# Fitting a nanobody to a mixed surface on an SH3 protein

A surface that mixes oily and charged side chains poses an awkward problem: a binder must cover the hydrophobic parts without stripping water from polar groups and leaving them unpartnered. The site here, on an SH3 domain-containing protein from Ruthenibacterium lactatiformans, is built largely from strands and sets valine, isoleucine and methionine among acids and a lysine.

The target sequence: MNTVTIGIVTDCLSLSIREEPDSDGKVIGTVDALSELMIDEGASNEDFYKVCTEAGVEGFCSKRYVAVRPKG

The starting nanobody: EVQLVESGGGLVQPGGSLRLSCAASGRTFSNYMMGWFRQAPGKGRELVASIGRGGTFTYYPDSVEGRFTISRDNAKRMVYLQMNSLRAEDTAVYYCAAGRFLRGEFVADYWGQGTQVTVSS

A model of the two together, with the target as the first chain:
Amino acid sequence: MNTVTIGIVTDCLSLSIREEPDSDGKVIGTVDALSELMIDEGASNEDFYKVCTEAGVEGFCSKRYVAVRPKG
Amino acid sequence: EVQLVESGGGLVQPGGSLRLSCAASGRTFSNYMMGWFRQAPGKGRELVASIGRGGTFTYYPDSVEGRFTISRDNAKRMVYLQMNSLRAEDTAVYYCAAGRFLRGEFVADYWGQGTQVTVSS
Repeated sequence: MNTVTIGIVTDCLSLSIREEPDSDGKVIGTVDALSELMIDEGASNEDFYKVCTEAGVEGFCSKRYVAVRPKG
Repeated sequence: EVQLVESGGGLVQPGGSLRLSCAASGRTFSNYMMGWFRQAPGKGRELVASIGRGGTFTYYPDSVEGRFTISRDNAKRMVYLQMNSLRAEDTAVYYCAAGRFLRGEFVADYWGQGTQVTVSS
């Protein structure tokens, strides 16, 4: 089965999606708590995941508010 | 409505490269995530690459990661698959698809007709 890595937004009411992988990056979208995010770990840095939302926003968000879902 | 036409398939030796193209028609091309699937004889269709609407989010299964690269040009309504270091097991019909991710799966709304890639010594 070919599936993308999924993360779940946790420990916040909403999470900023930023254009760049840093805390000063322009906010280009938000997602609510418990939203699912597609994660590209290879394009992520130490503190930020590269993500795509179900709404199609492509950007970066802080790893500290994302729980990576185990498969199965 | 979106129509998709693949090209660039052919016969290639192991270790070789091919670049597949997918031409899309329709005003809403930029609203779709795009993907390449392949289907080998006797097997199901499998996703080998996908790319987000903005062209910056990509996904590859382990079997092709590092060898295949998807890209898109929204102005030209084109999707590309660069395939390097080809192996016999990459032999398949390759399909372009337009759709979205839903719960980790690519859900295609539209499919192309497919283009044959054959990797043989």

Both the structures and the outcomes below are a model's predictions, plausible but never measured. A script chose the mutations and applied them to the running best. Numbering is sequential along each chain rather than by an antibody scheme, and residues belong to the nanobody unless marked as the target's.

## Trial 1: Thr56Ser

The Thr56Ser variant was predicted to bind far worse than the starting design. Thr56, in the CDR2 loop, had hydrogen-bonded to target Lys50 and Glu58, but the variant could not be placed reliably. Serine keeps the hydroxyl and lacks only a methyl group, so threonine's branching may have held the hydroxyl or the loop in position.

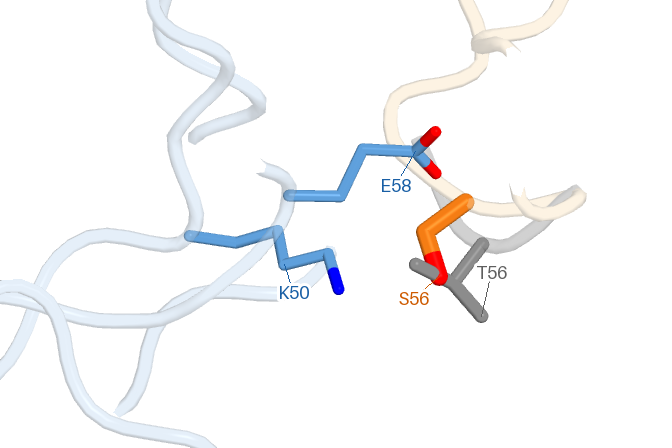
Thr56Ser laid onto the earlier pose, with the old side chain gray, the new one orange, and target Lys50 and Glu58 blue. These views use one predicted model apiece and draw its polar contacts as dashes; the discussion ignores those that don't recur across predictions.

## Trial 2: Arg53Asn/Gly55Phe

Grafting Arg53Asn/Gly55Phe onto the running best greatly loosened its predicted grip. Both CDR2 residues had bonded through their backbones to target Glu58, and Arg53 also reached the backbone of target Ala55. No trustworthy pose emerged. Replacing a flexible glycine may have strained the loop, though either mutation could be responsible.

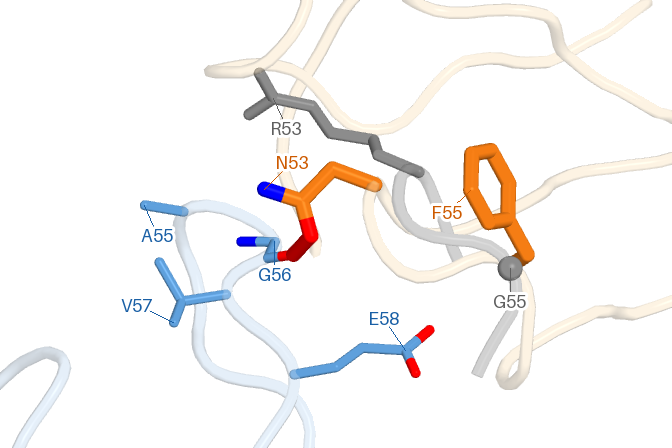
Arg53Asn/Gly55Phe with target Ala55, Gly56, Val57 and Glu58.

## Trial 3: Tyr59Met

Per the model, binding moved downward after Tyr59Met. The CDR2 tyrosine had rested against target Thr3 and Val4 and hydrogen-bonded to the former's backbone. Methionine kept only the valine contact, and the backbone bond between Gly104 and target Val4 disappeared. A flexible chain probably covered this stretch less well than a flat ring.

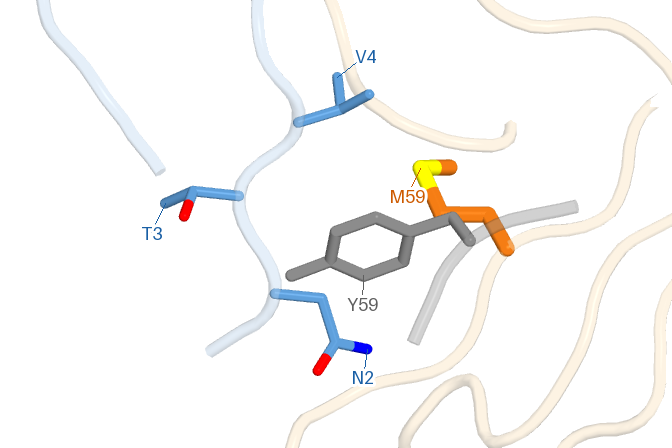
Tyr59Met with target Asn2, Thr3 and Val4.

## Trial 4: Thr56Lys/Tyr59Trp

According to the prediction, Thr56Lys/Tyr59Trp bound worse than the running best. Lys56 made backbone bonds with target Lys50 and Glu58, but threonine's side-chain bonds were gone. Trp59 spread over target Asn2, Thr3 and Val4 without tyrosine's hydrogen bond. Losing threonine is a plausible cause, although the tryptophan was never tested alone.

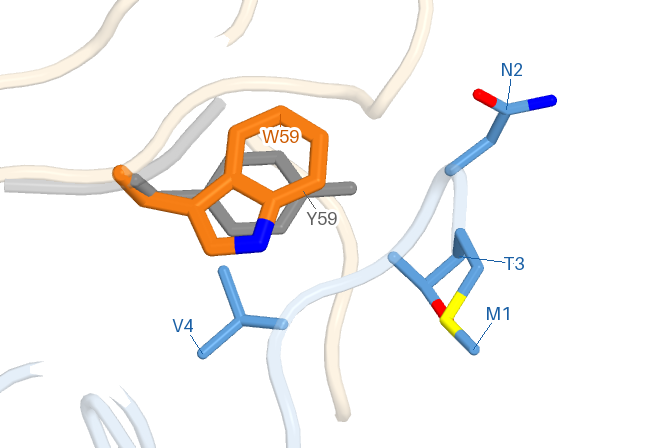
Tyr59Trp with target Met1 through Val4.

## Trial 5: Gly54Arg/Tyr59Phe

Adding Gly54Arg/Tyr59Phe improved the modelled grip, and this variant became the running best. In CDR2, Arg54 kept glycine's backbone bond to target Glu58 and also leaned against that residue. Phe59 gave up the hydroxyl but covered target Met1 through Val4, while Asp62 gained a bond to the backbone of target Met1. Broader coverage of the target's N-terminus may have helped, but the credit cannot be divided between the mutations.

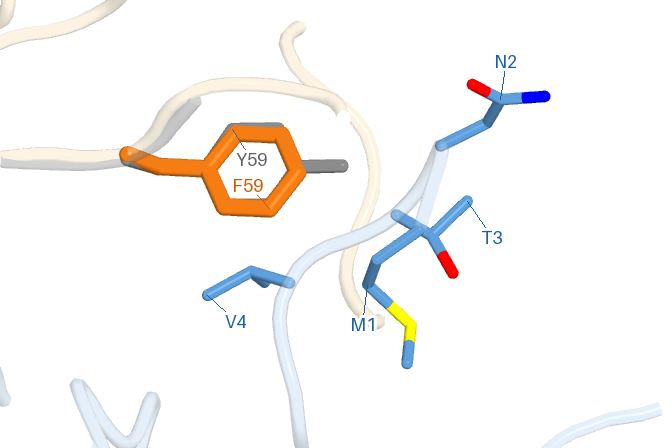
Tyr59Phe with target Met1 through Val4.

## Trial 6: Arg54Lys

Computed binding moved neither up nor down to any clear degree after Arg54Lys, so arginine stayed. Lysine reproduced both the backbone bond and the packing at target Glu58, suggesting that either long, positive side chain suits this spot.

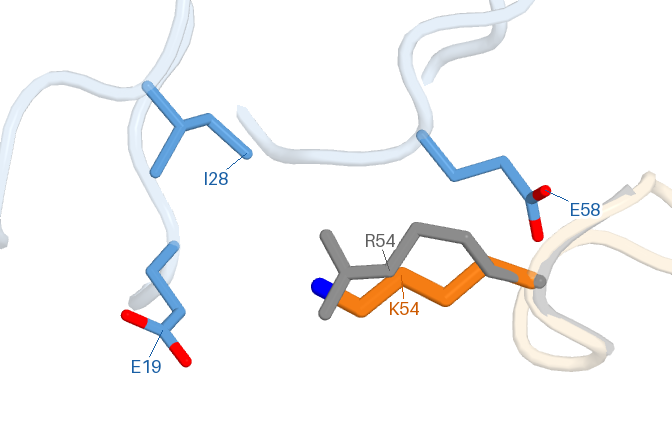
Arg54Lys with target Glu19, Ile28 and Glu58.

## Trial 7: Thr56Asp

The Thr56Asp variant was predicted to bind far worse than the running best. Aspartate retained the backbone bond to target Glu58, but replaced threonine's hydrogen-bonding hydroxyl with a negative charge beside that same acid. Repulsion likely compounded the loss of threonine. The Gly104 bond to target Val4 also broke.

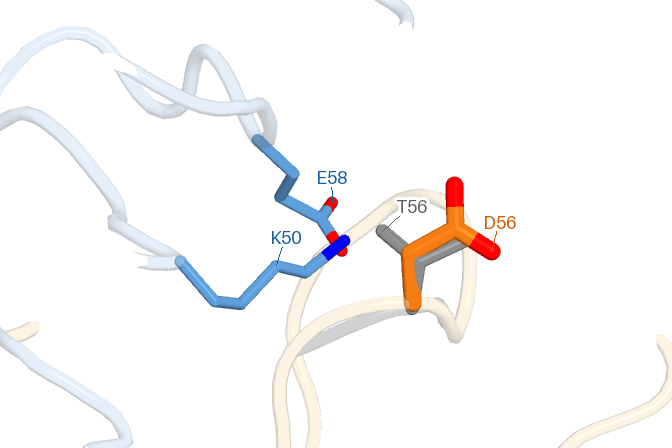
Thr56Asp with target Lys50 and Glu58.

## Trial 8: Gly104Ser

Introducing Gly104Ser loosened the predicted grip. This CDR3 position still paired its backbone with that of target Val4, and serine added contact with target Val4 and Ile6. The contacts do not explain the decline; perhaps the loop preferred a shape that glycine adopts more easily.

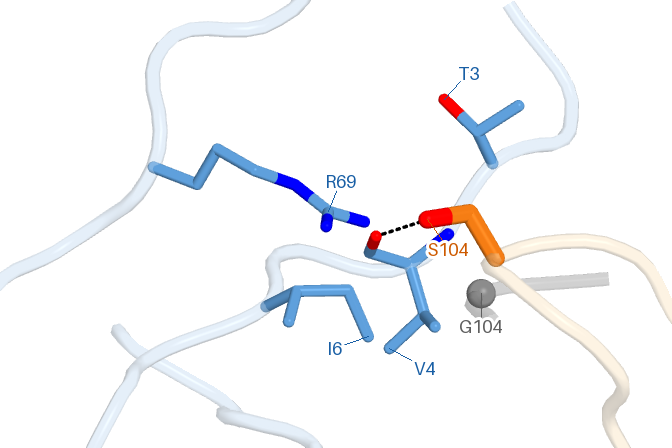
Gly104Ser with target Thr3, Val4, Ile6 and Arg69.

## Trial 9: Thr58His

Per the model, binding moved upward after Thr58His, which joined Arg54 and Phe59 in the running best. The CDR2 threonine had only grazed target Asp40, whereas His58 formed a backbone hydrogen bond to it. Histidine may therefore have helped by settling the main chain. The gain came despite lost packing between Met33 and target Met38, Arg54 and target Glu58, and Phe57 and target Val4.

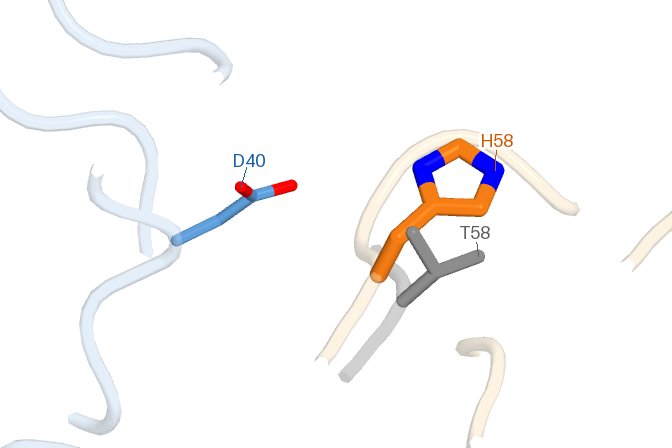
Thr58His with target Asp40.

## Trial 10: Phe59Gly/Phe101Thr

According to the prediction, Phe59Gly/Phe101Thr bound far worse than the running best. Both rings had touched target Val4, with Phe101 in CDR3 also meeting target Met38. Gly59 made no lasting contact, while Thr101 kept the methionine contact and paired backbones with target Glu54. The nanobody shifted, losing the bonds from Arg53 to target Ala55 and from Gly104 to target Val4. Removing both rings probably took away hydrophobic support for the pose.

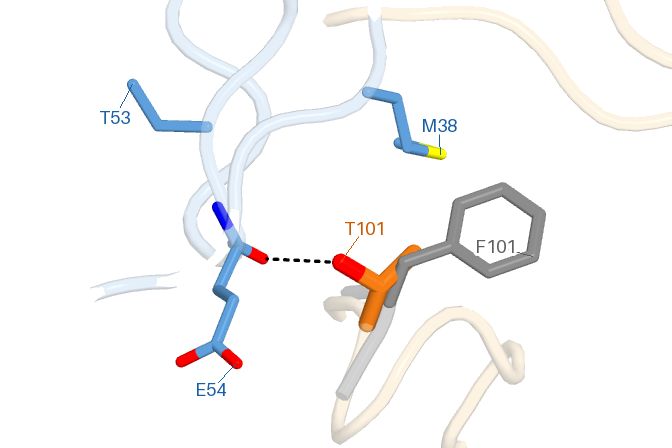
Phe101Thr, with the old binder laid onto the new pose, beside target Met38, Thr53 and Glu54.

## Trial 11: Gly104Tyr

Grafting Gly104Tyr onto the running best sharply weakened its computed grip. Tyrosine lay against target Ile6 and Arg69 and hydrogen-bonded to the latter, but the backbone pairing with target Val4 was lost. Together with the serine result, this suggests that glycine's small size or flexibility mattered more than added contacts.

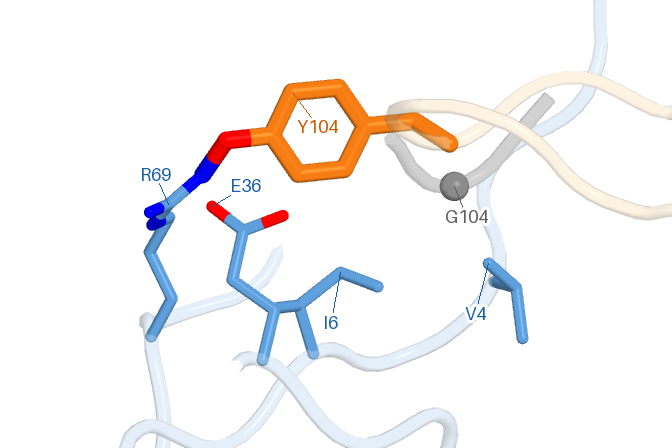
Gly104Tyr with target Val4, Ile6, Glu36 and Arg69.

## Trial 12: Phe57Tyr

Modelled binding fell steeply after Phe57Tyr. Either ring at this CDR2 position nestled among target Met38, Ile39, Asp40, Val51, Cys52 and Glu58, so the local contacts give no clear explanation. The extra hydroxyl may have been costly to bury, or may have nudged the binder, since Gly104 lost its bond to target Val4.

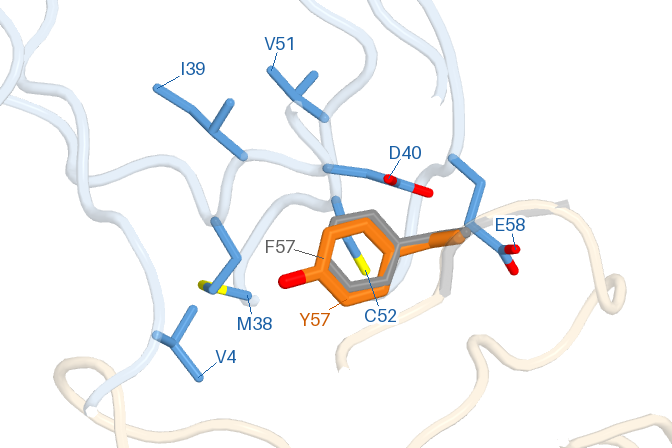
Phe57Tyr with target Val4, Met38, Ile39, Asp40, Val51, Cys52 and Glu58.

## Trial 13: Phe57Pro/Arg103Asn

The Phe57Pro/Arg103Asn variant was predicted to bind far worse, and its placement was uncertain. Proline lacks both the ring that filled the patch around target Met38 and Val51 and the backbone NH needed to bond to target Glu58. Arg103, in CDR3, had only brushed target Glu36 and Arg69, making proline the likelier, though unproven, cause.

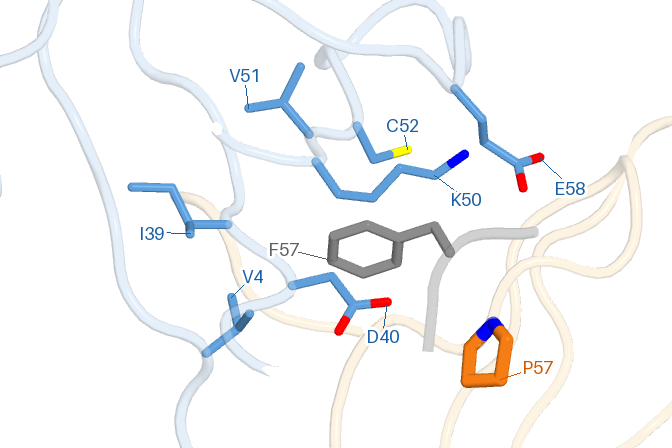
Phe57Pro laid onto the earlier pose, with target Val4, Ile39, Asp40, Lys50, Val51, Cys52 and Glu58.

## Trial 14: Arg54Lys/Thr56Asp

Adding Arg54Lys/Thr56Asp greatly loosened the predicted grip. Lys54 kept its backbone bond and gained contact with target Glu58, but Asp56 again put like charges together, and Gly55 lost its bond to that glutamate. The earlier single mutations point to aspartate as the source of the damage.

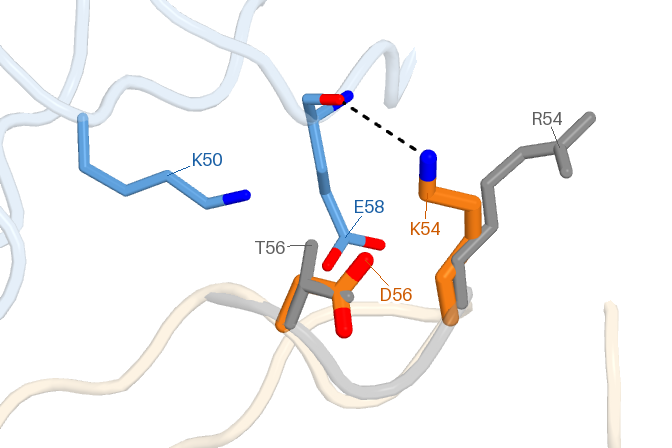
Arg54Lys/Thr56Asp with target Lys50 and Glu58.

## Trial 15: Gly55Tyr/Phe101Val

Per the model, binding dropped sharply after Gly55Tyr/Phe101Val. Tyr55 lost glycine's backbone bond to target Glu58. Val101 stayed on target Met38 but traded target Val4 for target Cys52, Thr53 and Glu54, and the Gly104 backbone pairing vanished. Both loops were disturbed, so either mutation may have contributed.

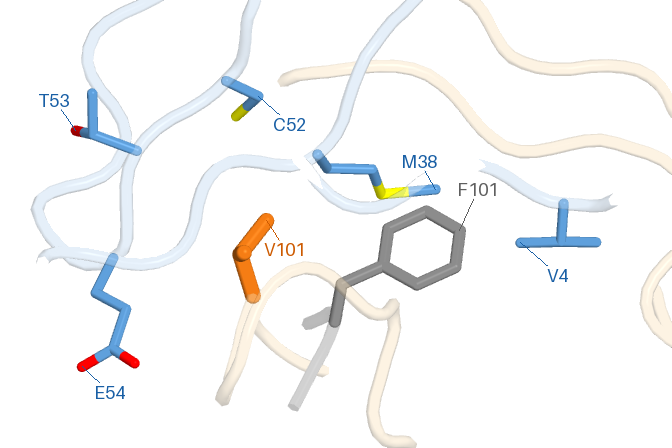
Phe101Val with target Val4, Met38, Cys52, Thr53 and Glu54.

## Trial 16: Gly55Pro/Arg103Asn

According to the prediction, Gly55Pro/Arg103Asn bound far worse than the running best. Proline, having no amide hydrogen, could not keep glycine's bond to target Glu58, while position 103 remained marginal beside target Glu36. Disruption of CDR2 seems the likelier cause, and a new salt bridge from Arg54 to target Glu19 did not compensate.

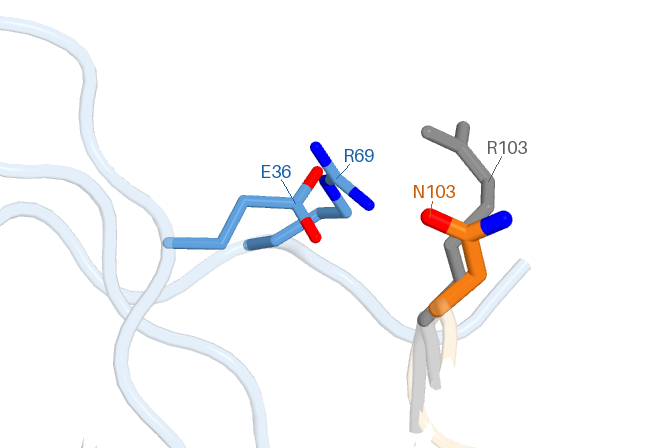
Arg103Asn with target Glu36 and Arg69.

## The resulting design

The best design overall came from trial 9. It carried Gly54Arg/Thr58His/Tyr59Phe, had a confidently modelled interface, and was predicted to bind far better than the start.

Its sequence: EVQLVESGGGLVQPGGSLRLSCAASGRTFSNYMMGWFRQAPGKGRELVASIGRRGTFHFYPDSVEGRFTISRDNAKRMVYLQMNSLRAEDTAVYYCAAGRFLRGEFVADYWGQGTQVTVSS

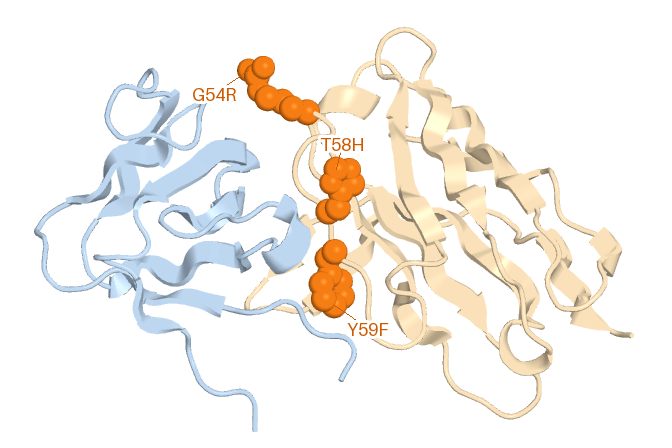
The final complex, with the target pale blue, the binder pale orange, and side chains that differ from the start as orange spheres.

## What this target wants

The predictions favor a CDR2 loop whose backbone, from position 53 through 57, hydrogen-bonds to target Glu58. Thr56 adds side-chain bonds to target Lys50 and Glu58, and even serine was a poor substitute. Glycine appears preferable at 55, though it was only changed alongside other residues. Position 54 accepts arginine or lysine, and histidine is favored over threonine at 58, beside target Asp40.

For hydrophobic coverage, the predictions favor phenylalanine at 57, against target Met38, Ile39 and Val51. With less direct evidence, they also favor it at 59, along the target's N-terminus, and at 101, over target Val4 and Met38. Glycine suits 104, where the two backbones pair.

They argue against an acid at 56, a ring hydroxyl at 57, a side chain at 104, and probably proline wherever the backbone bonds to target Glu58. New contacts elsewhere did not rescue variants that broke those backbone bonds.